User: The target is Protein C10 from Anaeramoeba flamelloides, in a sequence that may be one domain of it.
Target: MTQIPELSEEKALEAIKEVIAQFDLTENEEKMKVAKEEAGSDLQKMLQIVMPVAIEIQKPIAKKYGFTEDQLGLTQFTMAIKKWEATNEEIKKYGNQLKAKYMPKMN
The starting design is a minibinder of 82 residues.
Starting design: SKKEEKEREKLIKLILENLSKEQRKELVKEGKEFFKERGETKYIEVLEKYAETDPKDMSKKERKLAAQAIIFLYYFIPSNSQ

A model of the two together, with the target as the first chain:
């Protein structure tokens, strides 16, 4: 019943590049660094501390591409992009870069 | 809160109703190494069930756990393409 708004392959590539650019801003890098340090390697803390910060960073981009500025809309946005990873290696490469922004330091 | 619960239920439905069989099998592959290493075998079990079962035939608890596992894989666990 719930449908995911679609992104064309071209728009999905543009969108994930814009998301990466947002995470590369110094203020956002610092916010993520603080969140990842607090979460450590605890899965529940990753969901409770890192995920909300990452969601806030992405909201303006998701809105630009027609998704609501809430967790549901951000999940739809992610899924709309991720479907292209199977057939577009550039989108897949950027997707892996984005995951690296989220992952706490392993040690 | 009731508002947070309704939003969670919408999110679970969104995730579980919009993935193909192929995508579900890939989630099992991607999740096995990550969750097994952390002793989180419950996530592996629900992903395997999700890959073989209509979400409507899964319990409410199983659906919630499957959705959480998928969120981890989408945001935290690297793609298996390496």
């Amino acid at each position: 019943m719930t449908q995911i708004p679609e992104l064309s392959e071209e728009k999905a590539l543009e969108a994930i590049k814009e998301v990466i650019a947002q995470f590369d801003l110094t203020e956002n890098e610092e916010k993520m660094k603080v969140a990842k340090e607090e979460a450590g390697s605890d899965l529940q803390k990753m969901l409770q501390i890192v995920m909300p910060v990452a969601i806030e960073i992405q909201k303006p981009i998701a809105k630009k591409y027609g998704f609501t500025e809430d967790q549901l809309g951000l999940t739809q946005f992610t899924m709309a992009i991720k479907k292209w990873e199977a057939t577009n290696e550039e989108i897949k490469k950027y997707g892996n870069q984005l995951k690296a922004k989220y992952m706490p330091k392993m040690n | 809160s009731k508002k947070e619960e309704k939003e969670r239920e919408k999110l679970i439905k969104l995730i579980l109703e919009n993935l193909s069989k192929e995508q579900r099998k890939e989630l099992v592959k991607e999740g096995k190494e990550f969750f097994k290493e952390r002793g989180e075998t419950k996530y592996i079990e629900v992903l395997e069930k999700y890959a073989e079962t209509d979400p409507k035939d899964m319990s409410k608890k199983e659906r919630k756990l499957a959705a959480q596992a998928i969120i981890f894989l989408y945001y935290f666990i690297p793609s298996n393409s390496q």
Where on the target does it sit, and what holds it there?

Reply: It covers a largely greasy surface formed by target helices, with I4 and M103 joining from loops. Three parts of the binder reach it. Helix 1 lays L11, L14 and I15 near target residues L72, T75 and M79, with N18 and L19 at its end. Helix 2 brings F34 and F35 to target L43. Helix 4 supplies F72, against L43 and L47, then Y74, Y75 and F76, the last lying among target M46, V50, M51 and Y102. Past that helix, the backbone of binder I77 and S79 hydrogen-bonds to target K99 and N96. Keep in mind that the structures and rankings discussed here are all computed predictions, and no experiment has tested them.

User: Start with Y75 in helix 4. It touches target M51, T78 and Y102, and hydrogen-bonds to T78. What does Y75N do?

Reply: Y75N is predicted to be tolerated: it ranks about level with the starting design, which stays the current lead. N75 still touches target M51 and Y102 but loses T78, both the contact and the hydrogen bond. The contacts alone don't say why that loss goes unpunished.

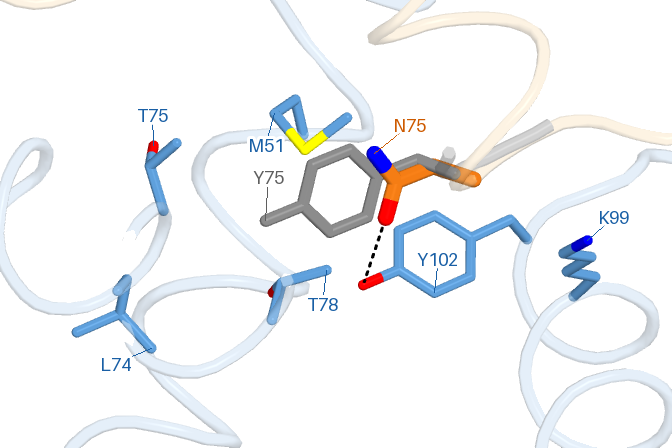
Y75N in close-up, with the old side chain gray, the new one orange and target residues including M51, T75, T78 and Y102 blue. In every panel, a dashed line is a polar contact in that particular model; only those that persist from model to model count as bonds in the text.

User: Next, L14 in helix 1, which lies against target T2, I4, L72, T75, Q76 and M79. What about L14F?

Reply: No real change; this design ranks about the same, and the lead stays as it was. F14 keeps I4, L72, Q76 and M79 on the target while letting go of T2 and T75. Elsewhere, N18 loses its contact with target I4, and the backbone hydrogen bond from binder L73 to target K99 disappears. Leucine and phenylalanine are both greasy, which may be why the swap is nearly neutral here.

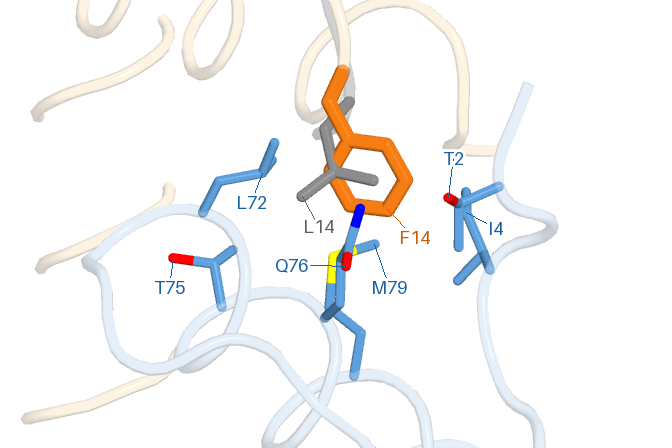
L14F in close-up, beside target residues I4, L72, T75, Q76 and M79.

User: F34 in helix 2 rests on target L43. How does F34M fare?

Reply: It too is predicted to be tolerated, neither better nor worse than the current lead, so it isn't carried forward. M34 has no lasting contact with the target, so the touch on L43 is gone. Y74 picks up target T78, while L14 lets go of M79. The likeliest reading is that F34's single contact contributes little in this design.

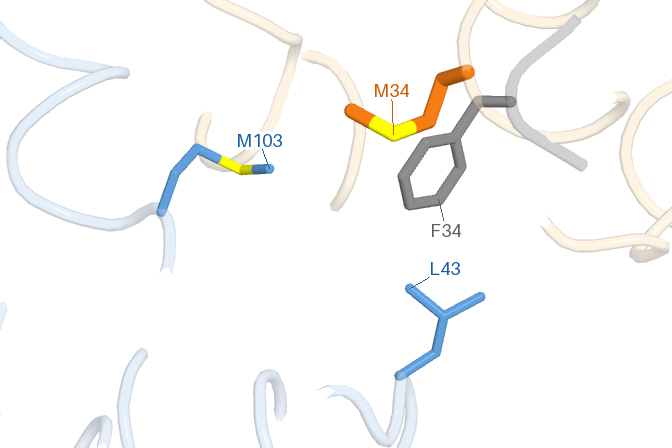
F34M in close-up, with target residues L43 and M103.

User: And Y74I? That residue is in helix 4, next to Y75, and leans on target K82.

Reply: Y74I ranks higher and becomes the current lead. I74 keeps the same neighbour, K82, so its own contacts don't explain the gain. The changes around it are mixed. Binder Y43 now reaches target L43, F72 adds M46, and Y75 hydrogen-bonds to the backbone of T75 instead of to T78. Against that, L14 loses T2 and M79.

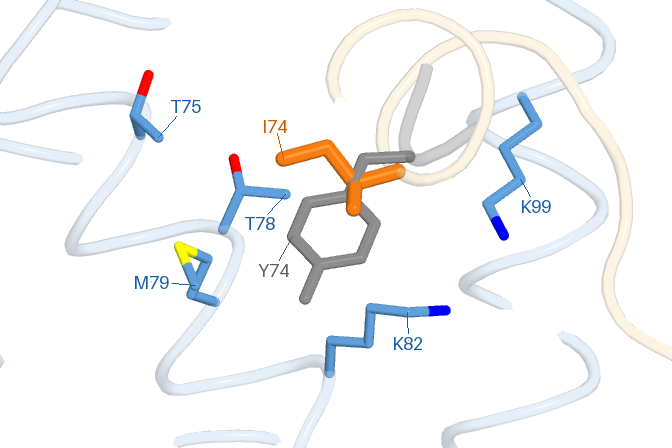
Y74I in close-up, near target residues T78, M79 and K82.

User: With Y74I in place, take F76, further along helix 4. It now sits among target M46, V50, M51, Y102 and M103. What does F76I do?

Reply: It ranks lower, so F76 stays. I76 still meets M46, M51, Y102 and M103 on the target but no longer reaches V50. Two contacts elsewhere go as well, Y43 with target L43 and F72 with target M46. Isoleucine is greasy but smaller than phenylalanine and not aromatic, so it probably fills this pocket less fully.

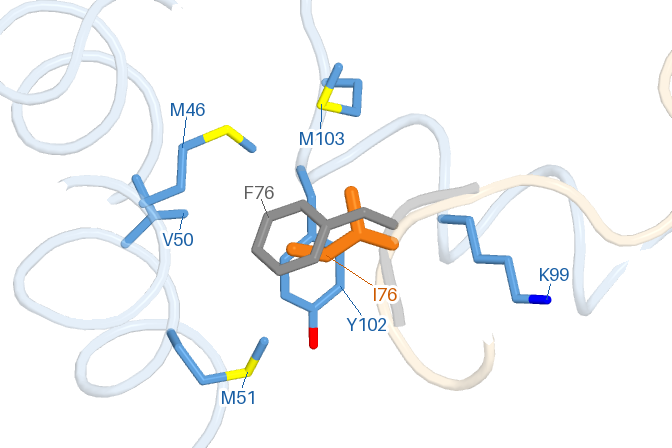
F76I in close-up, surrounded by target residues M46, V50, M51, Y102 and M103.

User: F72 is one turn earlier in the same helix, against target L43, M46 and L47. Would F72W make more of that surface?

Reply: The prediction says no: F72W is expected to bind more weakly than the current lead, which is kept. W72 touches the same three target residues, so the difference shows up elsewhere. I71 gains target M51, and I74 gains T78 and M79, but F34 loses L43 and M103, and L14 loses I4. Perhaps the bulkier tryptophan fits less easily and shifts its neighbours.

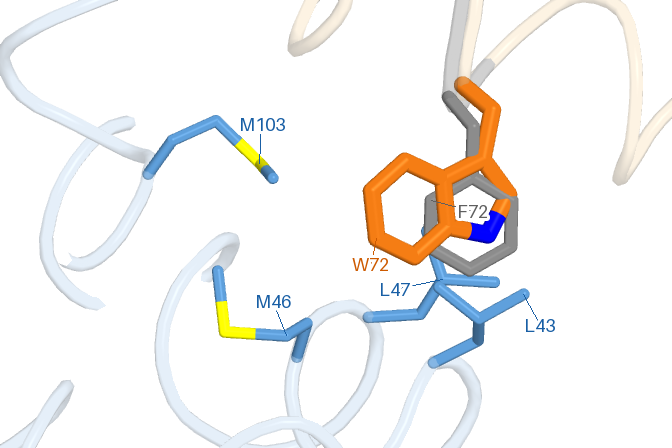
F72W in close-up, against target residues L43, M46 and L47.

User: Y75N was tried on the starting design. What does the same replacement do on the current lead, which carries Y74I?

Reply: This time it is predicted to be damaging, and Y75 is retained. In this lead, Y75 touches target M51, L74, T78 and Y102 and hydrogen-bonds to T75, both side chain and backbone. N75 holds only M51 and Y102, and the backbone hydrogen bond from L73 to target K99 is lost too. The tyrosine has more contacts here than it had in the starting design, so there is plausibly more to lose.

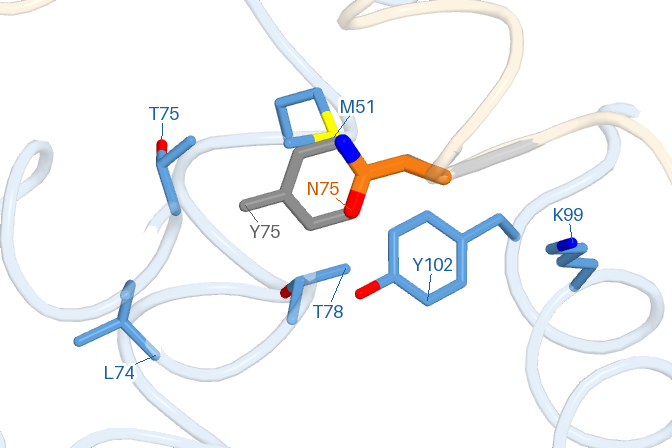
Y75N on the lead carrying Y74I, with target residues M51, L74, T75, T78 and Y102.

User: Back to F76, this time with a small polar residue. How does F76T do?

Reply: It ranks far lower, and the lead is unchanged. T76 is left grazing target K99 and M103, with M46, V50, M51 and Y102 all given up. F34 also loses M103, the L73 backbone loses its hydrogen bond to K99, and Y75 loses the one to the backbone of T75. A short side chain with a hydroxyl is likely a poor substitute for an aromatic ring among such greasy neighbours.

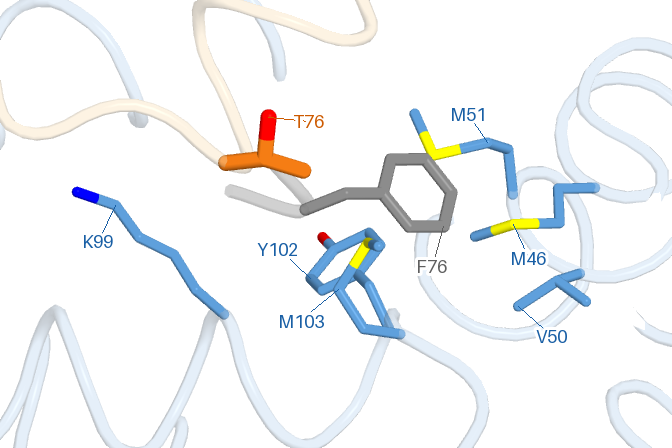
F76T in close-up, with target residues M46, V50, M51, K99, Y102 and M103.

User: If asparagine is short, glutamine is longer. What about Y75Q?

Reply: Y75Q is also predicted to bind more weakly than the current lead, so tyrosine stays. Q75 touches target M51 and T78 and forms hydrogen bonds to T78 and Y102. In exchange, it gives up L74, the packing against Y102 and both hydrogen bonds to T75. Contacts between L14 and T75, F34 and M103, and the L73 backbone and K99 vanish as well. The new hydrogen bonds apparently don't make up for the missing aromatic ring.

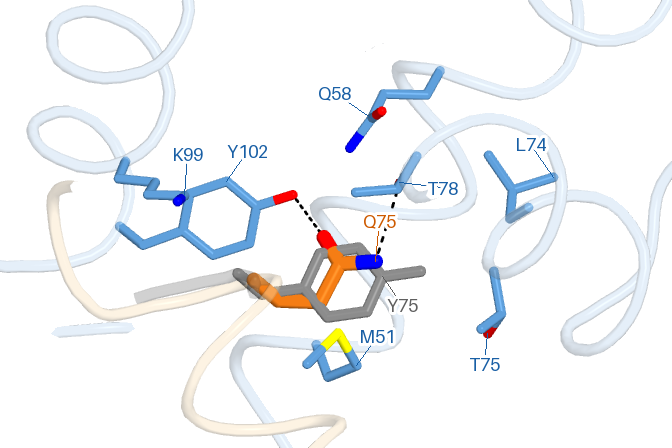
Y75Q in close-up, near target residues M51, L74, T75, T78 and Y102.

User: Now the loop just after helix 1, where L19 rests on target M79. What does L19Y change?

Reply: L19Y is predicted to be advantageous, and the lead now carries Y74I+L19Y. Y19 stays on M79, as the leucine did. Nearby, L14 regains target T2 and N18 gains M79. The larger aromatic side chain may cover the methionine better, though the contacts don't prove it.

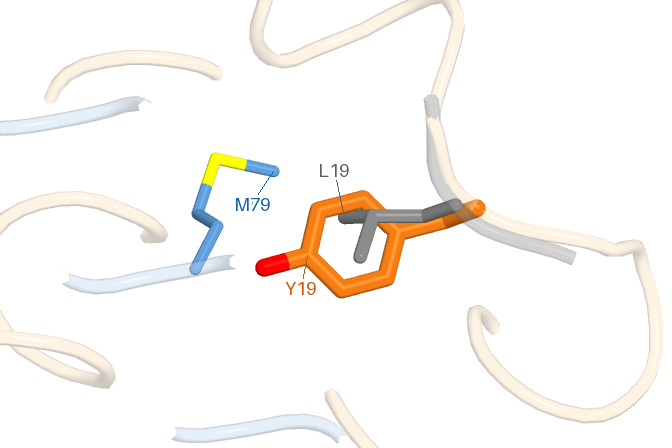
L19Y in close-up, with target residue M79.

User: L14F came up earlier, on the starting design. How does it do on this lead?

Reply: Here it ranks higher, so the current lead becomes Y74I+L19Y+L14F. F14 gives up target T2 and T75, keeps I4, L72 and Q76, and gains M79, which L14 isn't touching in this lead. Y75 adds a contact with T75, while I15 loses its own. In the starting design, L14 already touched M79, which may be part of why the same replacement brought no gain there.

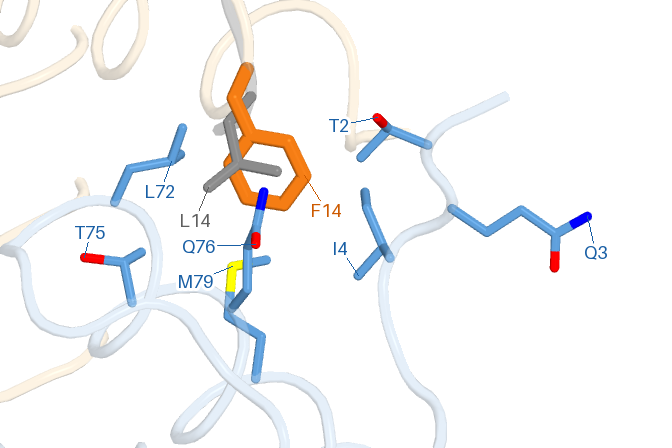
L14F on the lead carrying Y74I and L19Y, with target residues I4, L72, T75, Q76 and M79.

User: What if F76 is cut right back, with F76A?

Reply: That design ranks lower, and the lead keeps F76. A76 touches only target M46, losing V50, M51, Y102 and M103. Y19 also loses M79, and the backbone hydrogen bonds from I77 to K99 and from S79 to N96 are gone. Alanine is greasy but very small, so it probably leaves much of the pocket empty.

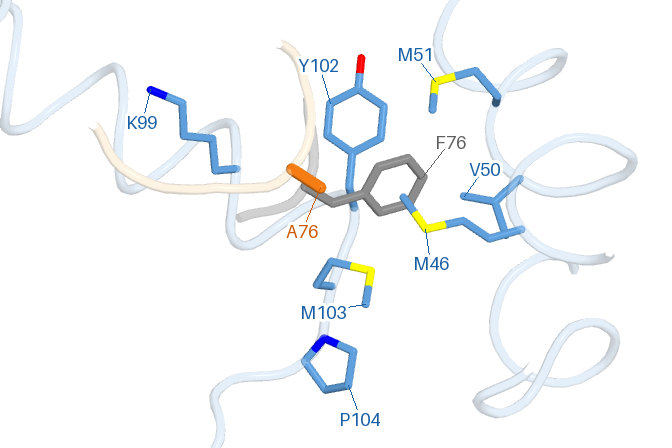
F76A in close-up, with target residues M46, V50, M51, Y102 and M103.

User: And Y75N on this lead, now that L19Y and L14F are in place?

Reply: It is again predicted to be damaging, and Y75 stays. The tyrosine now touches target M51, L74, T75, T78 and Y102 and hydrogen-bonds to both the side chain and the backbone of T75. N75 keeps M51 and Y102 alone. I15 gains T75 and I74 gains K82, but these don't seem to compensate for losing the larger aromatic side chain.

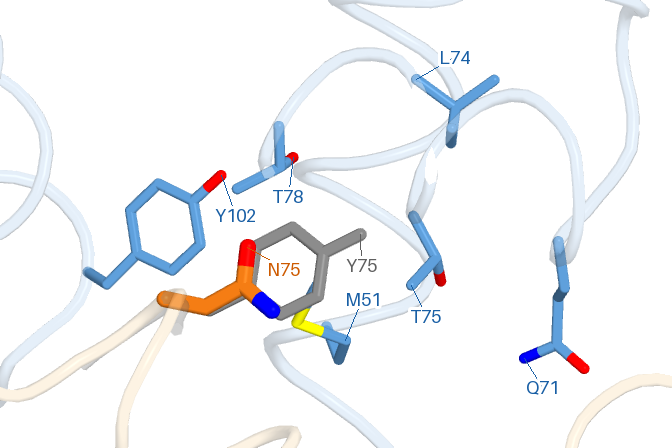
Y75N on the lead carrying Y74I, L19Y and L14F, with target residues M51, L74, T75, T78 and Y102.

User: Past helix 4, S79 sits in a loop. It hydrogen-bonds to target K82, E85 and K99, and its backbone does so to N96. What about S79P?

Reply: S79P ranks below the current lead and is dropped. P79 only skims target N96, with all of those hydrogen bonds gone, and Y19 loses M79. Proline has no hydroxyl to offer, which likely matters beside such polar and charged residues.

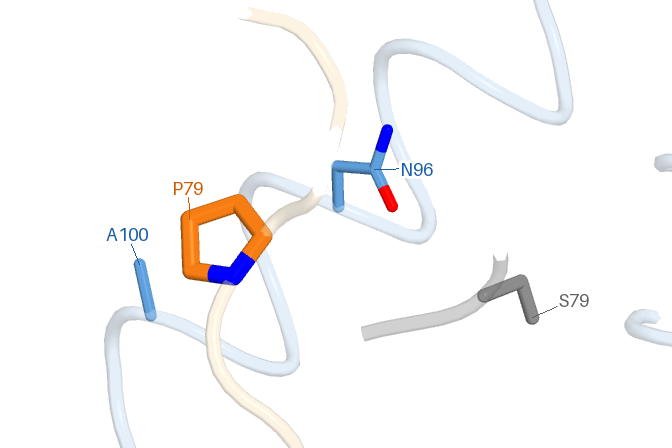
S79P near target residues N96 and A100, with the old binder laid onto the new pose.

User: F72 once more, with a smaller step: F72Y adds just a hydroxyl. What does it do?

Reply: This design ranks far lower, so phenylalanine remains. Y72 gains a hydrogen bond to the backbone of target L43 and still touches L43 and L47, but loses M46. Y75 also lets go of L74 and T75, and F76 of V50. One likely cause is that the hydroxyl brings polarity into a greasy spot, at a cost the new hydrogen bond doesn't repay.

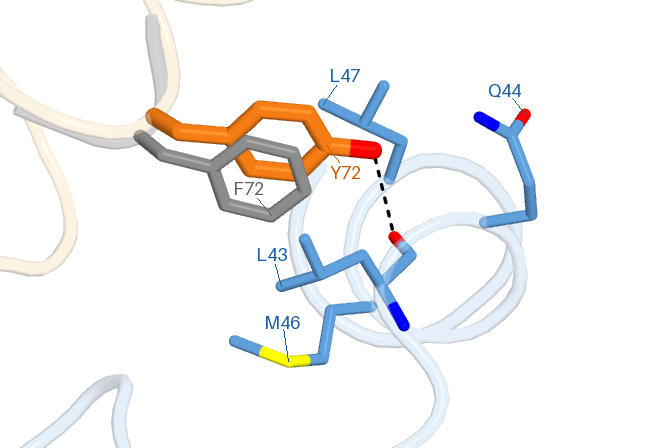
F72Y in close-up, with target residues L43, M46 and L47.

User: N18, near the end of helix 1, touches target M79. How does N18H compare?

Reply: N18H comes out level with the current lead, so it isn't adopted. H18 keeps M79 and adds target I4. That extra contact evidently isn't enough to shift the ranking.

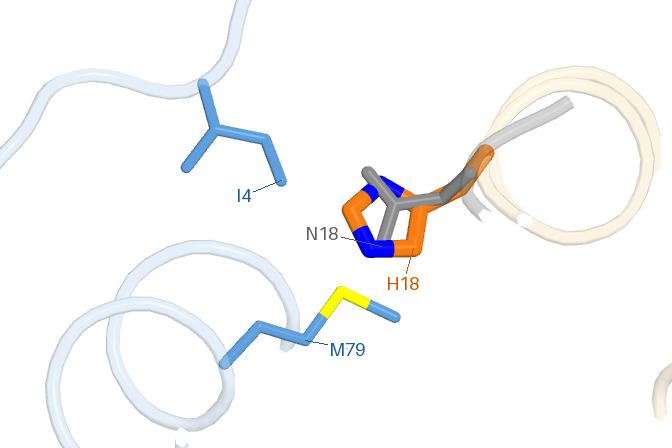
N18H in close-up, beside target residues I4 and M79.

User: And N18Y, at the same position?

Reply: N18Y is predicted to bind more tightly, and it joins the lead. Y18 stays on M79, Y19 moves off it, and binder Q68 gains a hydrogen bond to target Q44. A large aromatic side chain may suit the methionine better than asparagine does, but the contact list doesn't settle it.

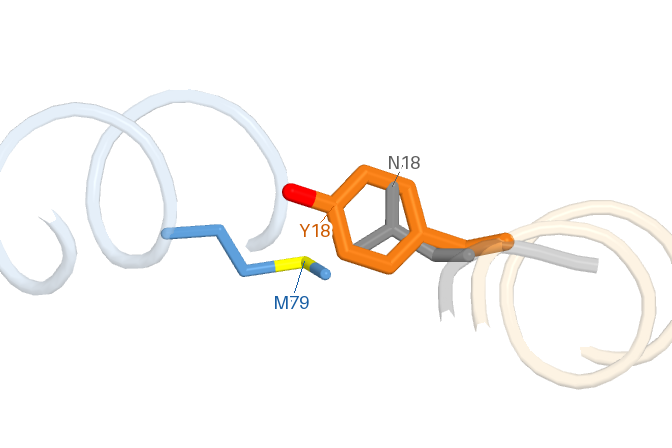
N18Y in close-up, with target residue M79.

User: So what is the best design overall, and how far is it from the start?

Reply: It is the one carrying L14F+N18Y+L19Y+Y74I, and it ranks far higher than the starting design.
Final design: SKKEEKEREKLIKFILEYYSKEQRKELVKEGKEFFKERGETKYIEVLEKYAETDPKDMSKKERKLAAQAIIFLIYFIPSNSQ

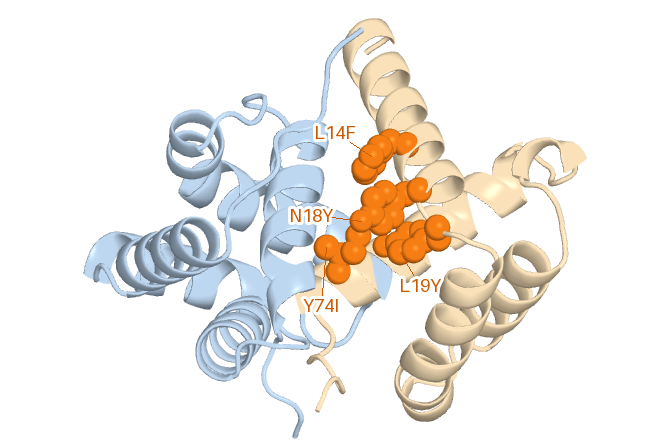
The whole final complex, with the target pale blue, the binder pale orange and the side chains that differ from the start shown as orange spheres.

User: What does this target want from a binder, then?

Reply: Above all, the predictions favor aromatic side chains from helix 4 on its greasy surface. At position 72, phenylalanine against target L43, M46 and L47 beats both tryptophan and tyrosine, so avoid extra bulk and, above all, an added hydroxyl. At 76, phenylalanine among M46, M51, Y102 and M103 beats isoleucine and alanine, and threonine does far worse, so keep the side chain large and greasy.

Position 75 favors tyrosine, which combines broad contact with hydrogen bonds to T75. Asparagine was tolerated in the starting design, but both asparagine and glutamine rank lower once Y74I is present. At 74, isoleucine beats tyrosine, for reasons the contacts leave open.

Around target M79, tyrosine is favored at 18 and 19, while histidine at 18 makes no difference. Phenylalanine at 14 helps only in the lead that already has Y74I and L19Y, so its value seems to depend on its surroundings. Position 34 looks forgiving, though methionine was tried there only in the starting design.

At the polar edge, near N96 and E85, serine at 79 is favored over proline, so keep a residue there that can hydrogen-bond.